# Mutating a nanobody against an HTH cro/C1-type protein

The target is an HTH cro/C1-type domain-containing protein from Actinomycetota.

Target sequence: MILVRQEIGDVLRDFRLQKGRTLRQVAGKASVALGYLSEVERGQKEASSEILASVAEALDVPISTIMREVGDRISVLEGLGGFPDVVPDDLVASVEPELSLH

Starting nanobody, numbered sequentially along the chain: QVQLQESGGGLVQPGGSLRLSCAASGFTFSDYDMYWVRQAPEKGLEWVSTIDDIRGKTYYKDSVKGRFTVSRDNAKNTLYLQMNSLKPEDAAQYYCAKGDDEDGNFDSSGLYFKYRGQGTQVTVSS

All structures and binding outcomes here come from computation, not experiment.

## Step 1: D33Y+D53G

Would I regret ordering D33Y+D53G? Probably; predicted binding gets worse. In the starting design, D33 in CDR1 and D53 in CDR2 both form salt bridges with target R13. The variant cannot be placed reliably, but removing two acids beside one arginine is a plausible cause. The starting design remains the parent.

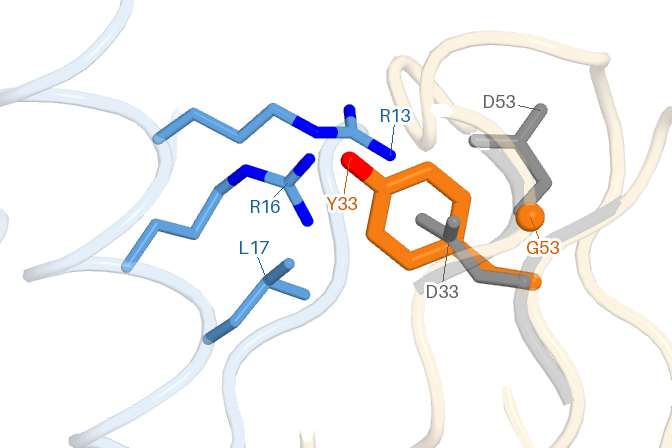
D33Y+D53G overlaid on the parent's pose near target R13, R16 and L17, with old side chains gray, new ones orange and target residues blue. Throughout, dashed lines are the polar contacts of just the one model drawn; the description keeps to bonds found in a majority of the models.

## Step 2: D33E+I54F

Does D33E+I54F impair binding? No, predicted binding improves. Where D33 pairs only with target R13, the longer E33 also reaches R16 and rests against L17. In CDR2, I54 has no stable contact, whereas F54 lies against target R13 and R42. Binder R55 also gains a salt bridge to target D10. Either mutation could be responsible, and both enter the parent.

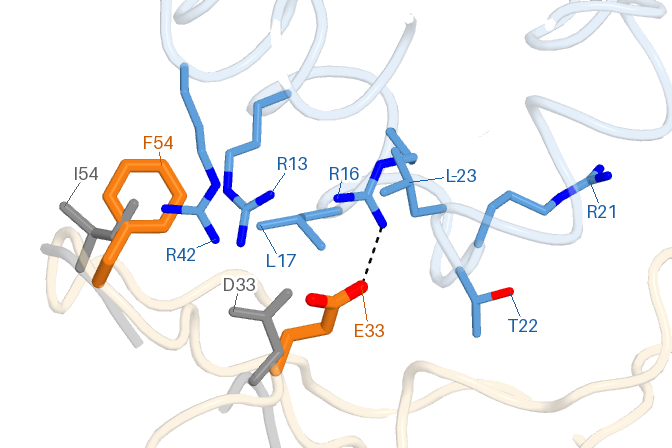
D33E+I54F with target residues including R13, R16, L17 and R42.

## Step 3: Y35P+D52S

If the binder carried Y35P+D52S, would binding get stronger? No, it is expected to weaken. Y35 in CDR1 covers target G20, R21 and T22 and hydrogen-bonds to the R21 backbone; proline keeps none of this. In CDR2, D52 pairs with target R13 and sits against L17, while serine only grazes L17. The binder shifts, and neither mutation is kept.

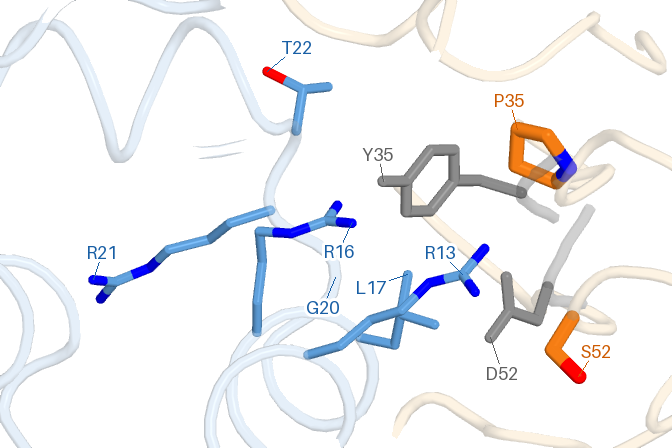
Y35P+D52S with target R13, L17 and the G20–T22 loop.

## Step 4: E102D+F106G

Does E102D+F106G improve complementarity at the interface? No, modelled binding is essentially unchanged. Either acid at CDR3 position 102 only brushes target R24. Glycine removes the packing of F106 against that arginine, so this contact seems dispensable or its loss is offset. The parent stays.

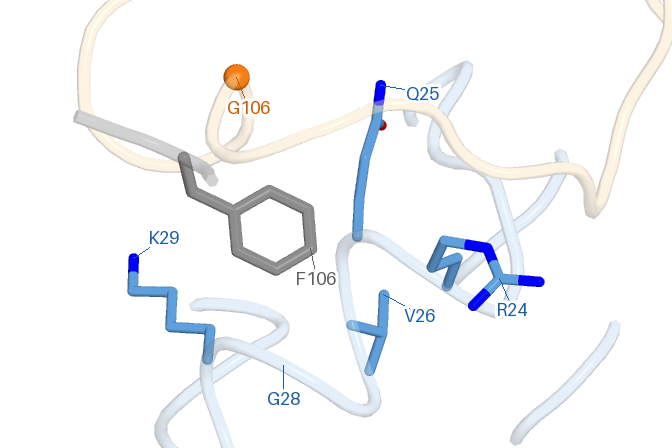
F106G with target R24, Q25, G28 and K29.

## Step 5: D100Y+G104Y

Does D100Y+G104Y strengthen the binder's hold? No, predicted binding gets weaker. In CDR3, Y100 trades a salt bridge with target R24 for packing against L23 and L34, while Y104 loses glycine's faint contact with R24. The pose moves, and binder E33 and T50 lose contacts with target L17. The new packing apparently cannot cover these losses, and the pair is dropped.

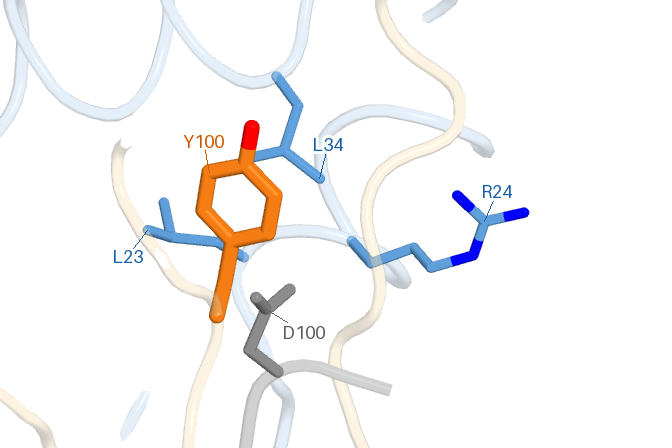
D100Y with target L23, R24 and L34.

## Step 6: F29I+E102D

Relative to the parent, is F29I+E102D tighter or looser? Much tighter, in the prediction. CDR1 position 29 has no lasting target contact before or after, and position 102 merely goes from grazing target R24 to grazing L34. Binder E33 and Y35 even lose contacts, and E33 approaches the like-charged target E41. The contacts do not explain the gain. Both mutations carry forward.

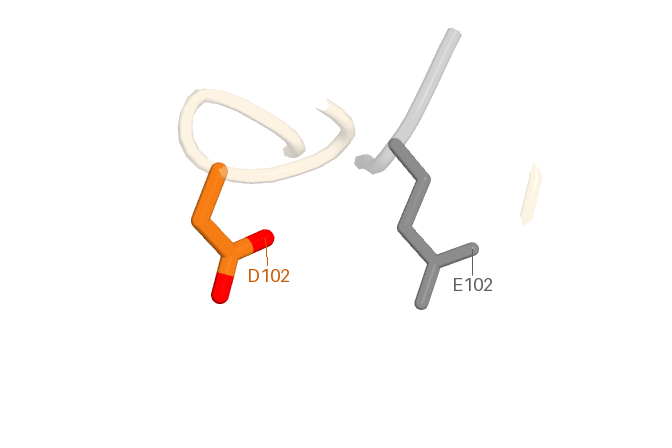
E102D with the old binder overlaid on the new pose and no target residue close enough to draw.

## Step 7: E33Y+L111Q

Is E33Y+L111Q an order I'd regret? Probably; computed binding is far worse. The parent's E33 bridges to target R13 and R16, while L111 in CDR3 only skims target G20, T22 and Q25. No trustworthy pose emerges, but the lost charge is the likelier cause. The parent stands.

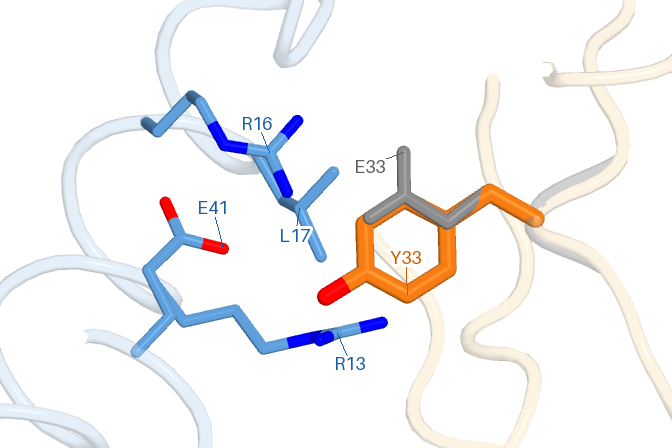
E33Y overlaid on the parent's pose near target R13, R16, L17 and E41.

## Step 8: R55G+D102E

Does R55G+D102E impair binding? Yes, predicted binding suffers badly. Glycine removes the light contact between CDR2's R55 and target D10, and E102, like D102, stays marginal, brushing target R24 and L34. Binder D52 also stops packing against target R13 and L17, so the damage may be indirect. Neither mutation is kept.

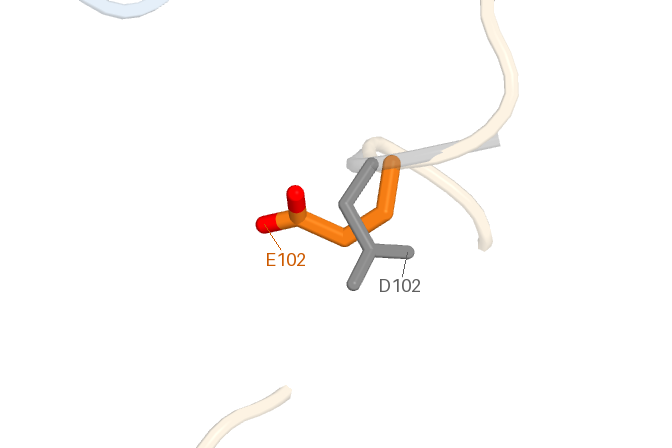
D102E, with no target residue near enough to show.

## Step 9: E33D+R55G

With E33D+R55G, would binding get stronger? No, it is predicted to weaken sharply. The shorter D33 keeps the salt bridge to target R16 and meets L17, but lets go of R13. G55 again loses touch with target D10. New contacts from binder Y35 to target R21 apparently do not compensate, and the parent stays.

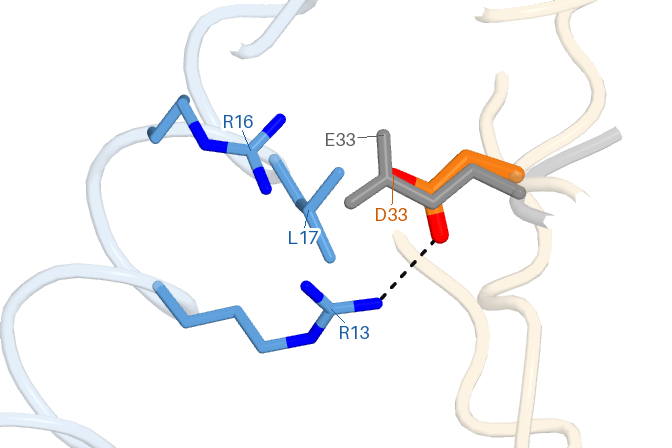
E33D with target R13, R16 and L17.

## Step 10: E33Q+R55H

Does E33Q+R55H improve the fit to the target? No, modelled binding worsens greatly, with no dependable pose. Glutamine has glutamate's reach but cannot form its salt bridges to target R13 and R16. This suggests that charge matters, though replacing R55 near target D10 may contribute. Both are discarded.

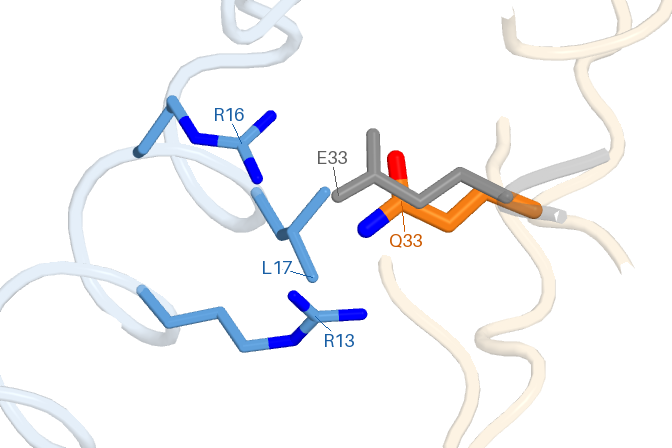
E33Q with target R13, R16 and L17.

## Step 11: Y59R+S109T

Does Y59R+S109T strengthen the grip on the target? No, predicted binding is much weaker. Y59 in CDR2 hydrogen-bonds to target D14 and lies across D14, L17 and Q18, whereas S109 in CDR3 has no regular partner. The variant's placement is uncertain, but a flexible arginine probably substitutes poorly for a ring lying on a helix. The parent is retained.

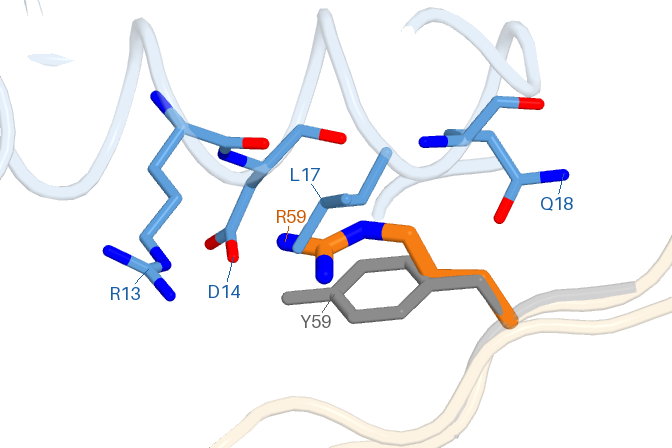
Y59R overlaid on the parent's pose near target R13, D14, L17 and Q18.

## Step 12: R55M+D100Y

Is R55M+D100Y tighter or looser than the parent? Far looser, as modelled. Y100 again settles against target L23 and L34, giving up a salt bridge and a backbone hydrogen bond to R24. M55 makes no stable contact, and binder D52 loses packing against target R13 and L17. Either mutation could do the harm, and neither is kept.

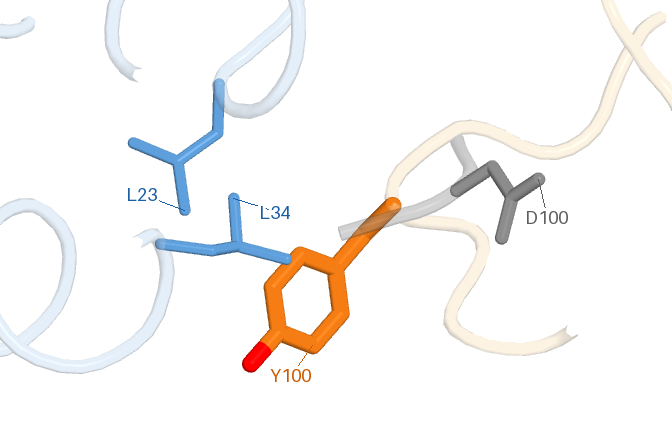
D100Y near target L23 and L34, with the old binder overlaid on the new pose.

## Step 13: Y32H+E33Y

Would ordering Y32H+E33Y be cause for regret? Probably; expected binding falls steeply, and the pose is unresolved. Y32 in CDR1 has no consistent target contact, so suspicion again falls on losing the salt bridges from E33 to target R13 and R16. The parent is unchanged.

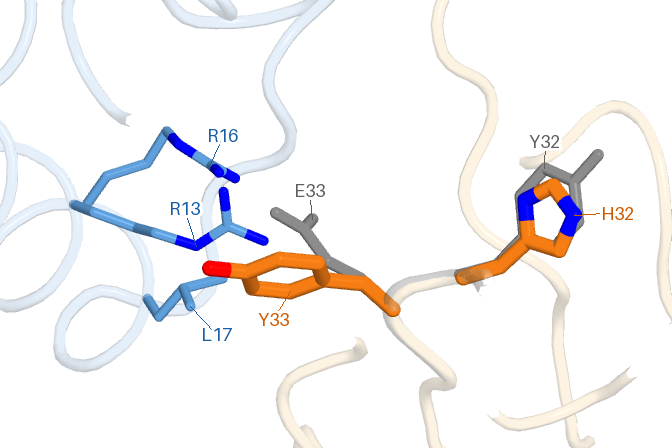
Y32H+E33Y overlaid on the parent's pose near target R13, R16 and L17.

## Step 14: I29L+E33D

Does I29L+E33D hurt binding? Yes, severely, according to the prediction. Yet D33 keeps the salt bridges to target R13 and R16, and neither residue at position 29 steadily engages the target. The contacts leave this loss unexplained, and the pair is dropped.

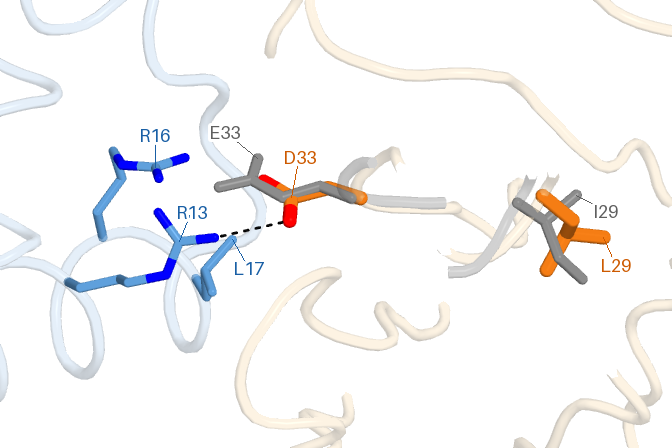
I29L+E33D with target R13, R16 and L17.

## Step 15: D53Y+F106G

If the binder carried D53Y+F106G, would it bind more strongly? Yes, predicted binding gets stronger. Y53 replaces salt bridges to target R13 and R42 with packing against both, a contact that suits an aromatic ring and arginine's flat end. Position 106 goes from brushing target A33 to brushing R24, A27 and G28.

Glycine may let CDR3 settle differently: binder D101 gains a salt bridge to target R42 and a backbone hydrogen bond to S38, and binder D107 bonds backbone to backbone with target R24. Binder E33 loses its bridge to target R13. Both mutations join the parent, with their contributions unseparated.

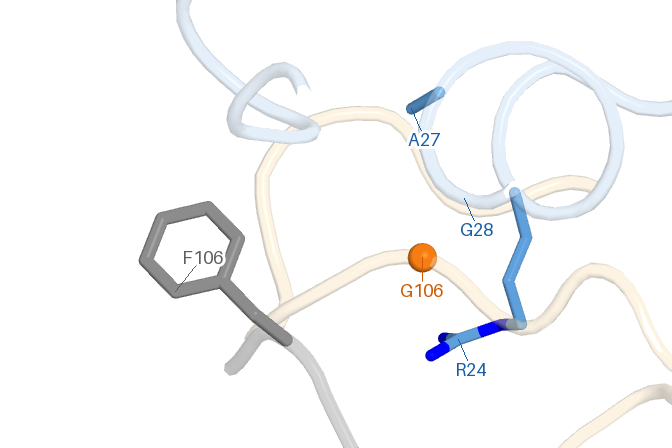
F106G near target R24, A27 and G28, with the old binder overlaid on the new pose.

## Step 16: Y53L+F113Y

Does Y53L+F113Y improve complementarity? No, computed binding is much worse. L53 only grazes target R13, where tyrosine covers R13 and R42. In CDR3, Y113 keeps the packing against target T22 and adds a hydrogen bond to the G20 backbone. However, binder D101 and D107 lose their new bonds, and the losses appear to dominate. The parent stays.

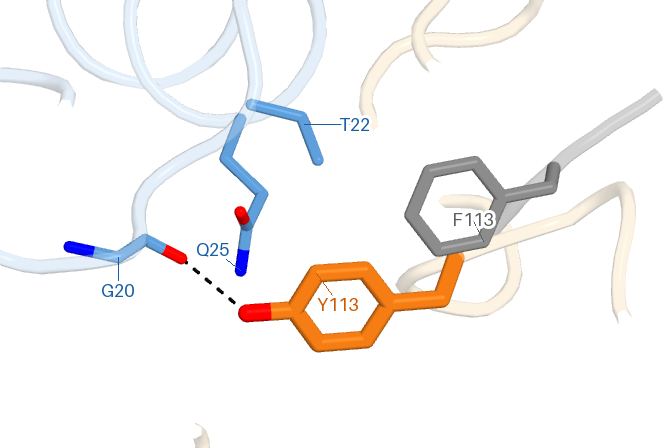
F113Y with target G20, T22 and Q25.

## Step 17: G106E+L111T

Does G106E+L111T strengthen the binder's hold? No, modelled binding gets weaker. E106 leans on target L34, and position 111 moves from skimming target T22 and Q25 to skimming R24. In the shifted pose, binder Y53 and D101 both release target R42, which may explain the decline. Neither mutation is kept.

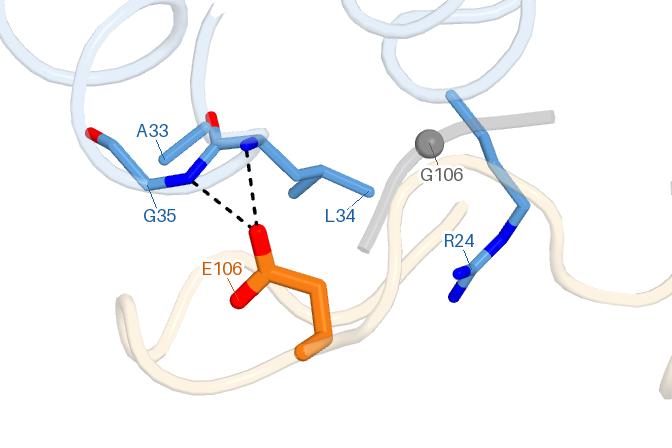
G106E near target R24, A33, L34 and G35, with the old binder overlaid on the new pose.

## What this target wants from a binder

The best design comes from step 15. It carries F29I+D33E+D53Y+I54F+E102D+F106G, has a confidently modelled interface, and is predicted to bind far better than the start.

Final sequence: QVQLQESGGGLVQPGGSLRLSCAASGFTISDYEMYWVRQAPEKGLEWVSTIDYFRGKTYYKDSVKGRFTVSRDNAKNTLYLQMNSLKPEDAAQYYCAKGDDDDGNGDSSGLYFKYRGQGTQVTVSS

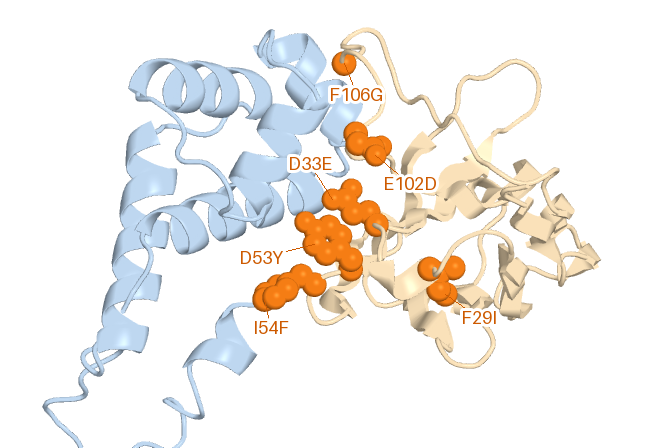
The final complex, with the target pale blue, the binder pale orange and side chains that differ from the start as orange spheres.

The predictions favor acids facing the target's arginines: binder E33 with R16, D52 with R13, D100 and D103 with R24, and D101 with R42. Binder K57 supplies the opposite charge for target D14.

They also favor aromatic packing: binder Y53 on target R13 and R42, Y59 on L17 and Q18, Y35 and F113 on T22, and framework W47 on G20. Binder I29, F54, D102 and G106 are worth keeping, although each arrives with a partner and has no separately established benefit.

The predictions argue against neutralizing or shortening binder E33, putting tyrosine at 100, removing the rings of Y35, Y53 or Y59, and replacing R55 despite its faint contact. These warnings, too, rest on paired mutations.